# A nanobody against the phosphohistidine phosphatase SixA

## The starting interface

The starting design is a 118-residue nanobody set against two helices and neighbouring loops of SixA from Planctomycetota. All structures and binding outcomes here are a model's predictions, presumably reasonable, but never measured.

Target: MRLYLVRHGDARPKSEDPQRHLSATGRTQAHRMADFLRPLGLRVGAIWHSTRVRAMETAACLSGAVTADDGLIERDDLAPKDPVDTMVRAVRKSDRDLMIVGHLPYLGNLASKLLTGDEEAVGLRFAPAAAICLRFDAQDGWRINWMVTPALAGGTAR

Starting binder: QVQLVESGGGLVQPGGSLRLSCVDSRSISGAIALNWYRQAPGKERELVAALMPGSDPYYADSVKGRFTISRDNAKNTVYLQMRDLKPEDTAVYYCNLVLRGAPGGDPWGQGTQVTVSS

Computed backbone of the complex, before any changes:
């Protein structure tokens, strides 16, 4: 099983936009990730995203690059500081690949819990719109398959 | 089944203008995003323009300043106004609506051909 964890793109500060829509930079980041992912032919059961507009907008940018059988699905258990254990159970119950668009520290805690059993064991940092693919198999359990940032996808970082 | 109908393509000389239209049976006022893509022969499909509620339009660098995305909710129609067309704009153009819980992946219509040739 493959799990794709994506942090939302850069968002406007609350002083400019109380709902914190994606900034121009955030839209560029998300579209660069979409362009990178498109030739990979990813297929997931769904793209789950948090209730925050910046996560929904990031998911919408990715939906043109990733085939999601059930489309975009909003979830209310993906807020930045929500407990991850409900999502660990939902992921283990899934018989399809999944993409989750969300926030830090939540995505880092979720990834650490899957990889080690301890949500605090690994300090995973996601750049805005960065994606991590986790893979589960019976031999190795959960492991990091790959990580990509928009800067790396655009050829501006190493 | 989603039915996207693009229209307004054609043959045009360099420097010319076209306005593409897209009609979908679903209401565009509820869409998370309204998109125009294009695909030239032998190339990957690429995003040209996008419109999300509450945000400024997004444009690919290759079309900024020349193309304008817009919508008319009363007509349930998405537009792409193209100006100063160049031979490299030759492609099939597709519209796309992103809706919550739209099963079946990325539905694509047949598109509308734009050919820029002297």

Numbering runs sequentially along each chain, without an antibody scheme. Binder Ile32, Met52 and Val98, one from each CDR loop, gather around target Ala60. Binder Leu47 and Tyr58 rest on target His31, while binder Gly101 and Gly104 form backbone hydrogen bonds with target Leu72 and Asp69.

Every change is made in the binder, and each round is compared with the current lead, initially this design.

## Contacts across the three CDRs

Problem 1. Consider tyrosine in place of both Ser55, which grazes target His21, Arg27 and Glu57, and Gly105, which grazes target Ala68 and Asp69. Would dropping this variant mean missing a better binder?

Solution. No, drop it; predicted binding declines sharply. No reliable pose emerges. Either large ring might crowd the interface.

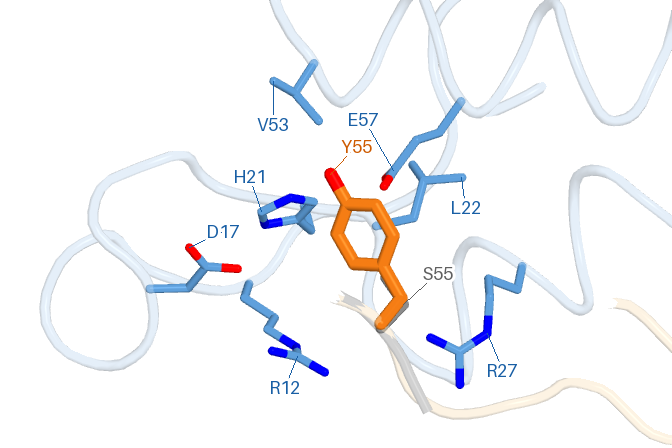
Tyrosine in place of Ser55, overlaid on the earlier pose near target His21, Arg27 and Glu57, with the old side chain gray, the new one orange and target residues blue. Only one of the repeated predictions is pictured each time, with dashes for its possible hydrogen bonds; the text follows the consensus of the predictions, so the two can differ.

Problem 2. Arg100 lightly contacts target Met56, Leu72 and Glu74, and Pro103 brushes target Asp69 and Asp70. Would binding be better or worse with leucine in place of Arg100 and arginine in place of Pro103?

Solution. Much worse, the model suggests. It cannot place the binder confidently, and this round cannot separate the two changes.

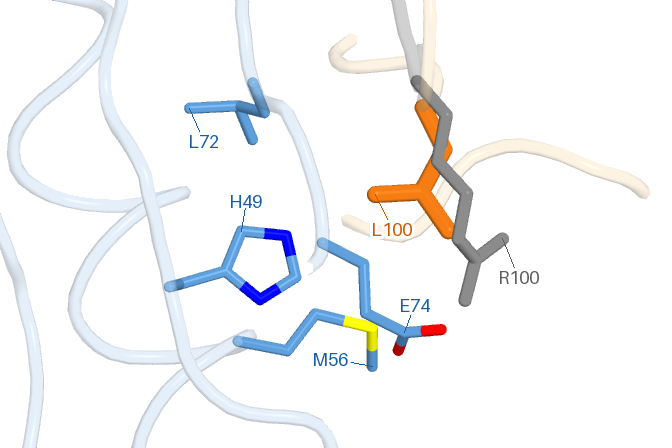
Leucine in place of Arg100, near target Met56, Leu72 and Glu74.

Problem 3. Ile32 packs against target Met56 and Ala60. Explain whether threonine in its place gains or loses affinity.

Solution. It loses a great deal of predicted affinity, and the pose becomes uncertain. Threonine is smaller and more polar, so it probably covers this hydrophobic patch poorly.

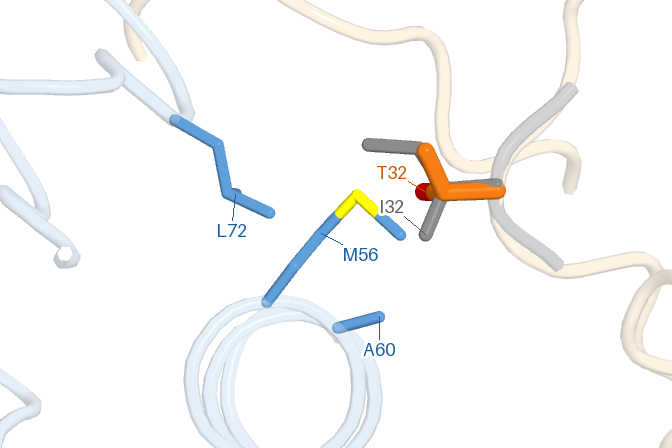
Threonine in place of Ile32, overlaid on the earlier pose near target Met56 and Ala60.

Problem 4. How does lysine in place of Ser55, at the fringe of target His21, Arg27 and Glu57, look for binding?

Solution. Very poor; modelled binding deteriorates badly, with no dependable pose. A long, positive side chain may fit badly beside target Arg12 and Arg27.

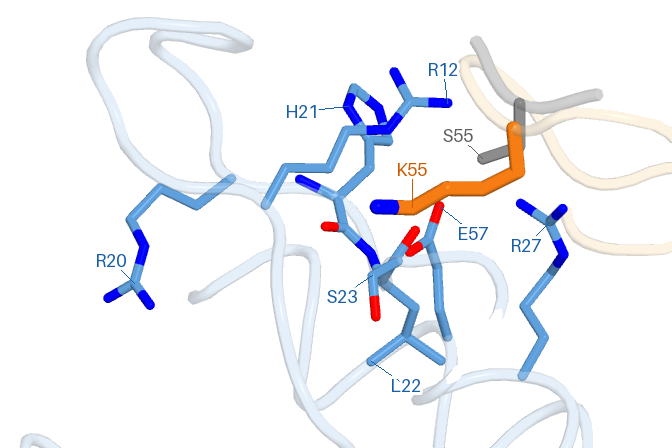
Lysine in place of Ser55, overlaid on the earlier pose near target Arg12, Arg27 and Glu57.

## CDR2 opposite Arg12, Arg27 and His31

Problem 5. Tyr58 rests on target His31. Predict how aspartate in its place affects complex formation.

Solution. Complex formation is predicted to be favoured, and this becomes the current lead. Asp58 packs against target Arg27 and His31, forming a salt bridge with the first and a hydrogen bond with the second. Its short acidic side chain seems to complement both.

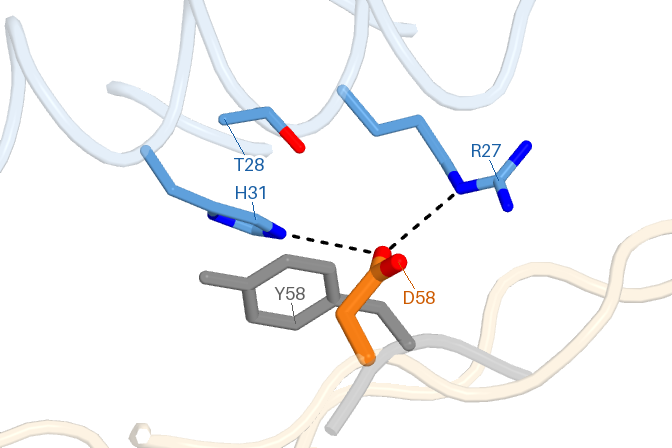
Aspartate in place of Tyr58, near target Arg27 and His31.

Problem 6. Gly54 only skims target Arg12. If I drop the variant with tyrosine in its place, do I miss a better binder?

Solution. Yes, keep it; it is predicted to bind better and becomes the current lead. Tyr54 makes a backbone hydrogen bond to target Arg12 and packs on target His21, where its ring probably supplies surface that glycine lacks.

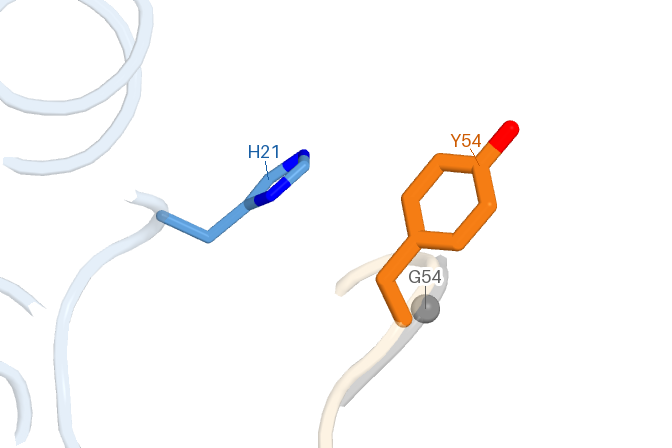
Tyrosine in place of Gly54, near target His21.

Problem 7. Ala50 brushes target His31, while Ser55 now hydrogen-bonds to target Arg12 and Arg27. Is binding better or worse with aspartate in place of Ala50 and alanine in place of Ser55?

Solution. Far worse, by prediction. Asp50 bonds to target Arg27 and His31, but binder Asp58 loses its bonds to them. Ala55 still packs on target Arg27, without serine's hydrogen bonds. Competition between the aspartates, the missing hydroxyl, or both could be responsible.

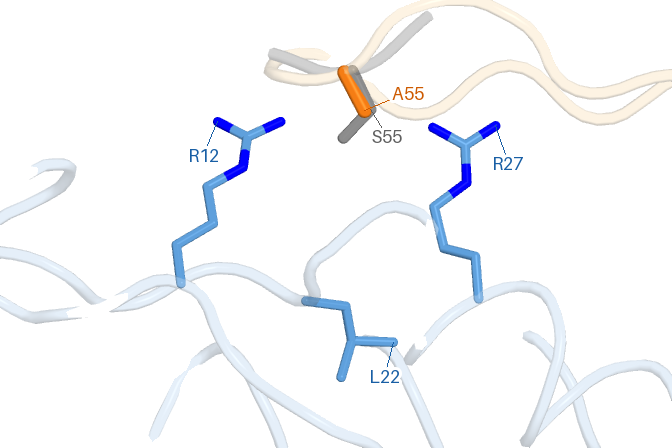
Alanine in place of Ser55, near target Arg12 and Arg27.

## CDR3 and CDR2 along the target's loops and helices

Problem 8. Pro103 sits at the edge of target Asp69 and Asp70. Does arginine in its place gain or lose affinity?

Solution. Neither; predicted affinity is roughly conserved, so the current lead stays. Arg103 forms a salt bridge with target Asp70, perhaps too exposed to water to help. This casts suspicion on Leu100 in round 2, though the background differs.

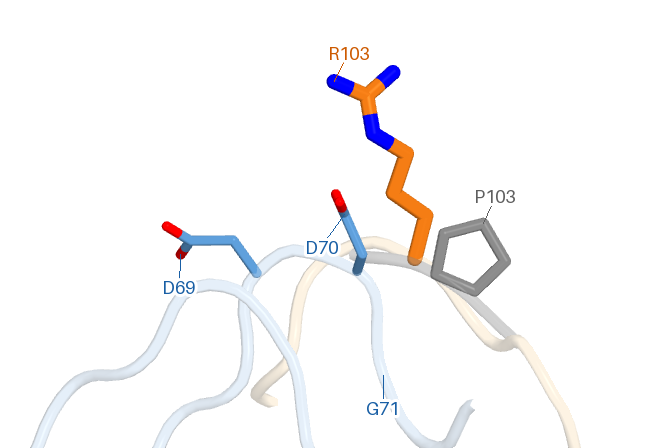
Arginine in place of Pro103, near target Asp69 and Asp70.

Problem 9. How does aspartate look in place of Ser55, the hydrogen-bond partner of target Arg12 and Arg27?

Solution. Very poor; computed binding falls steeply, and no convincing pose remains. Opposite charge is apparently not enough. Since lysine also fares badly, serine's small size and hydroxyl geometry probably matter more.

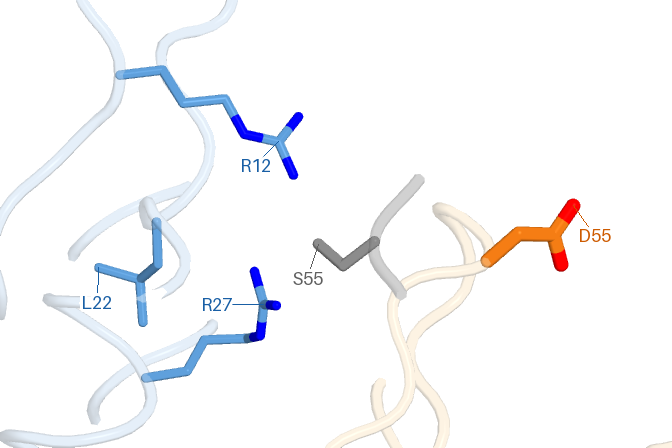
Aspartate in place of Ser55, overlaid on the earlier pose near target Arg12 and Arg27.

Problem 10. Tyr54 contacts target Arg12 and His21. Predict the effect of phenylalanine in its place.

Solution. Complex formation is predicted to be essentially unaffected, and Tyr54 stays. Phe54 keeps both the backbone bond and the packing, suggesting that tyrosine's hydroxyl is dispensable.

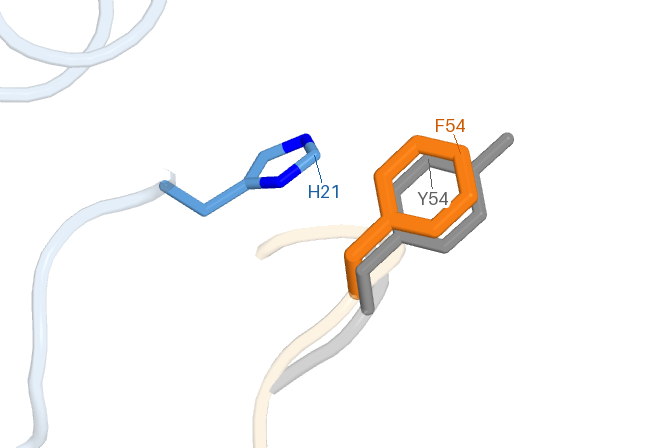
Phenylalanine in place of Tyr54, near target His21.

Problem 11. Take histidine in place of Pro103, which grazes target Asp69 and Asp70. Would discarding it cost a better binder?

Solution. No, it is expected to bind about the same, and Pro103 stays. His103 gains a backbone hydrogen bond with target Asp70 while binder Gly104 loses its bond with target Asp69, plausibly an even trade.

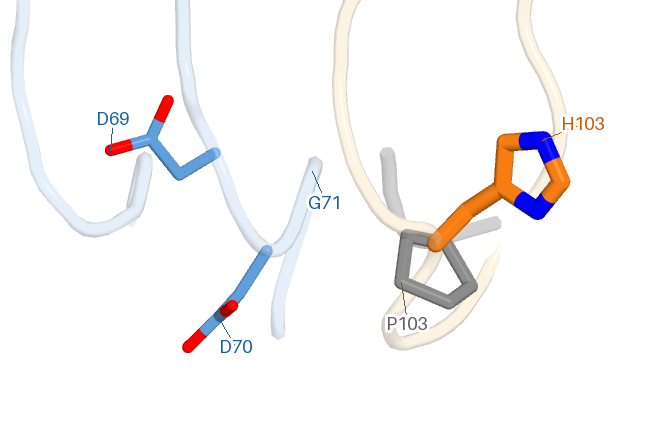
Histidine in place of Pro103, near target Asp69 and Asp70.

Problem 12. Val98 packs against target Ala60. Would phenylalanine in its place bind better or worse?

Solution. Much worse in the model, which finds no trustworthy pose. The ring is probably too bulky for a spot so close to the helix.

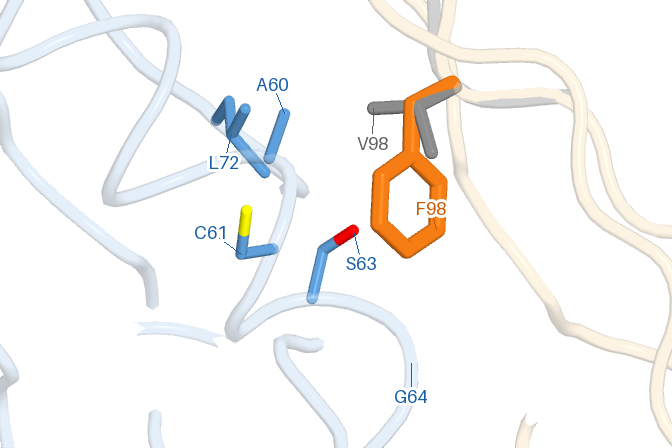
Phenylalanine in place of Val98, overlaid on the earlier pose near target Ala60 and Gly64.

## The helix face at Arg27 and His31

Problem 13. Leu34 has no lasting target contact, while Asp58 bonds to target Arg27 and His31. Is affinity gained or lost with methionine in place of Leu34 and tyrosine in place of Asp58?

Solution. Predicted affinity is lost. Met34 makes no lasting contact either, Tyr58 keeps only the packing on target His31, and binder Ser55 loses its bond to target Arg12. Round 5 points to the loss of aspartate as the likely cause.

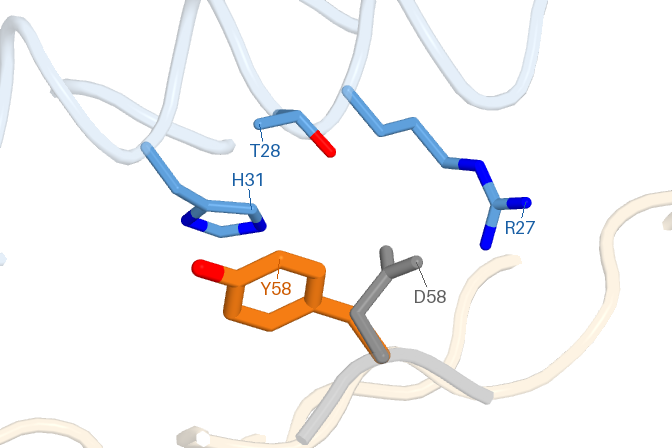
Tyrosine in place of Asp58, near target Arg27 and His31.

Problem 14. How does binding look with leucine in place of Asp58, the partner of target Arg27 and His31, and alanine in place of Gly105, which skims target Ala68 and Asp69?

Solution. Poor; modelled binding deteriorates. Leu58 only packs on target His31, and binder Ser55 loses its bond to target Arg27. New contacts, including backbone bonds from binder Ala105 to target Asp69 and binder Arg45 to target Arg38, apparently cannot replace that polar network.

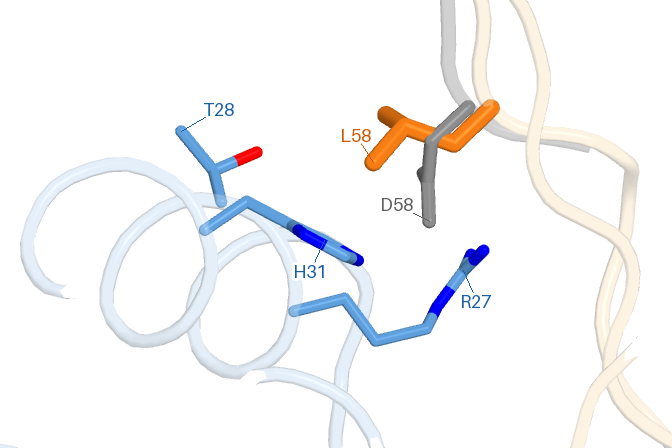
Leucine in place of Asp58, near target Arg27 and His31.

Problem 15. Ser55 bonds to target Arg12 and Arg27, and binder Asp56 has a backbone hydrogen bond to target Arg27. Predict the outcome of alanine in place of Ser55 and leucine in place of Asp56.

Solution. Complex formation is predicted to be strongly disfavoured, with no settled pose. Losing the hydroxyl is a plausible cause, but Leu56 may also disturb the loop.

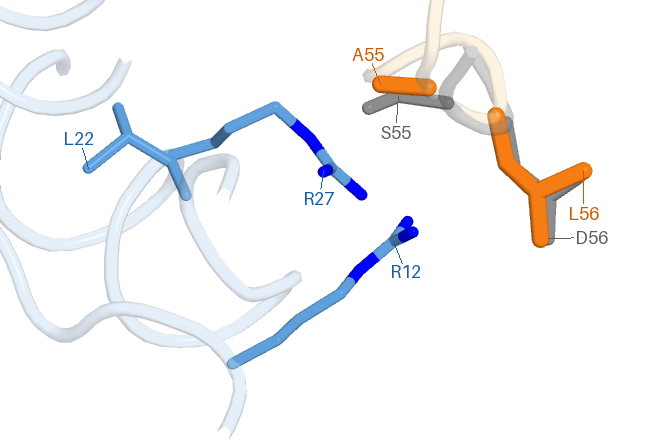
Alanine in place of Ser55 and leucine in place of Asp56, near target Arg12 and Arg27.

Problem 16. Asp58 engages target Arg27 and His31, and Arg100 now packs on target Met56. With glutamate in place of Asp58 and leucine in place of Arg100, would dropping the variant mean missing a better binder?

Solution. No, drop it; predicted binding collapses and the pose is unreliable. Glutamate may reach too far, but Leu100 also features in round 2's large loss, so the cause stays open.

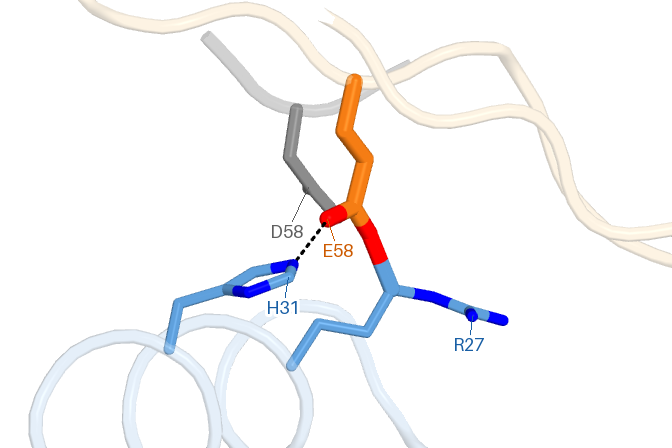
Glutamate in place of Asp58, near target Arg27 and His31.

## The surface around Ala60 and Cys61

Problem 17. Neither Ala33 nor Leu99 contacts the target steadily. Is binding better or worse with methionine in place of Ala33 and tyrosine in place of Leu99?

Solution. Better, by prediction, and both enter the current lead. Met33 packs on target Ala60 and Cys61, while Tyr99 just reaches target Leu72. Broader hydrophobic contact may explain the gain, though neither change is tested alone.

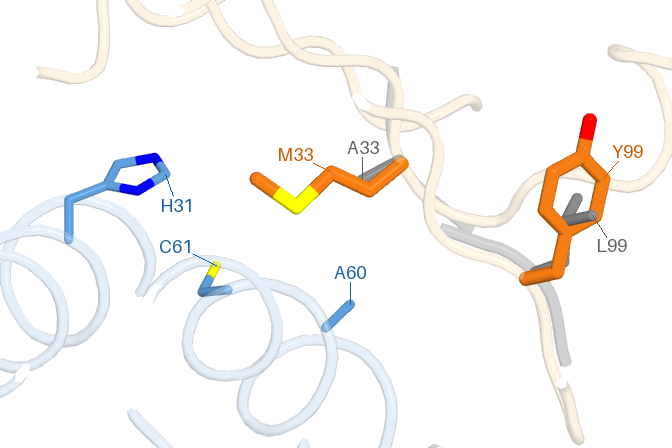
Methionine in place of Ala33 and tyrosine in place of Leu99, with target His31, Ala60 and Cys61.

Problem 18. Met33 lies against target Ala60 and Cys61. Explain whether tyrosine in its place gains or loses affinity.

Solution. It loses predicted affinity, so Met33 stays. Tyr33 keeps the packing and hydrogen-bonds to target His31, but binder Asp58 loses its own bond there. The rigid ring may displace a more useful partner.

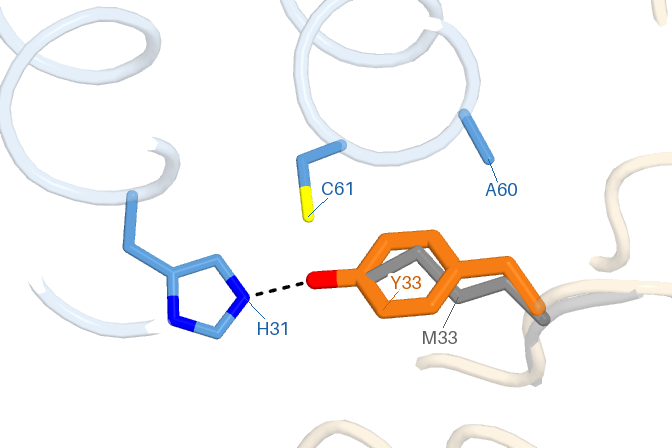
Tyrosine in place of Met33, near target His31, Ala60 and Cys61.

## The whole interface

The best design comes from round 17 and carries Met33, Tyr54, Asp58 and Tyr99. It has a confidently modelled interface and is predicted to bind far better than the start.

Final binder: QVQLVESGGGLVQPGGSLRLSCVDSRSISGAIMLNWYRQAPGKERELVAALMPYSDPDYADSVKGRFTISRDNAKNTVYLQMRDLKPEDTAVYYCNLVYRGAPGGDPWGQGTQVTVSS

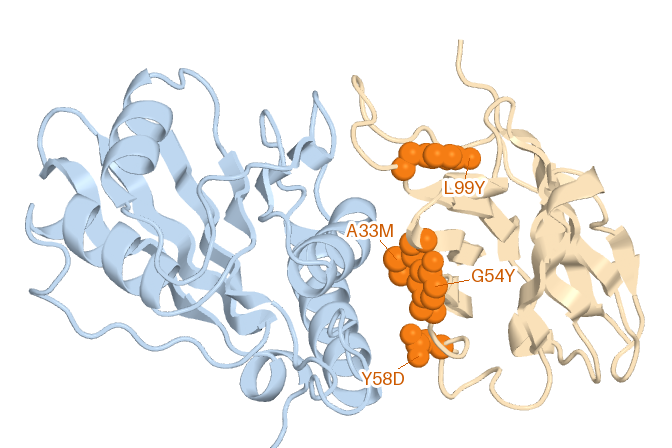
The final complex, with the target pale blue, the binder pale orange and side chains that differ from the start as orange spheres.

The predictions favor a binder that serves two surfaces. Facing target Arg12, His21, Arg27 and His31, they favor an aromatic ring at binder position 54, serine at 55 and aspartate at 58. Facing target Met56, Ala60 and Cys61, they favor nonpolar side chains of moderate size: Ile32, Met33 and Val98. The best design also keeps Arg100 against target Met56, and backbone bonds from Gly101 and Gly104 to target Leu72 and Asp69. Position 103 appears tolerant.

They argue against replacing Ser55 or Asp58, putting threonine at 32 or a ring at 98, and adding side chains that compete with Asp58 for its partners. Leucine at 100 remains suspect, though never tested alone.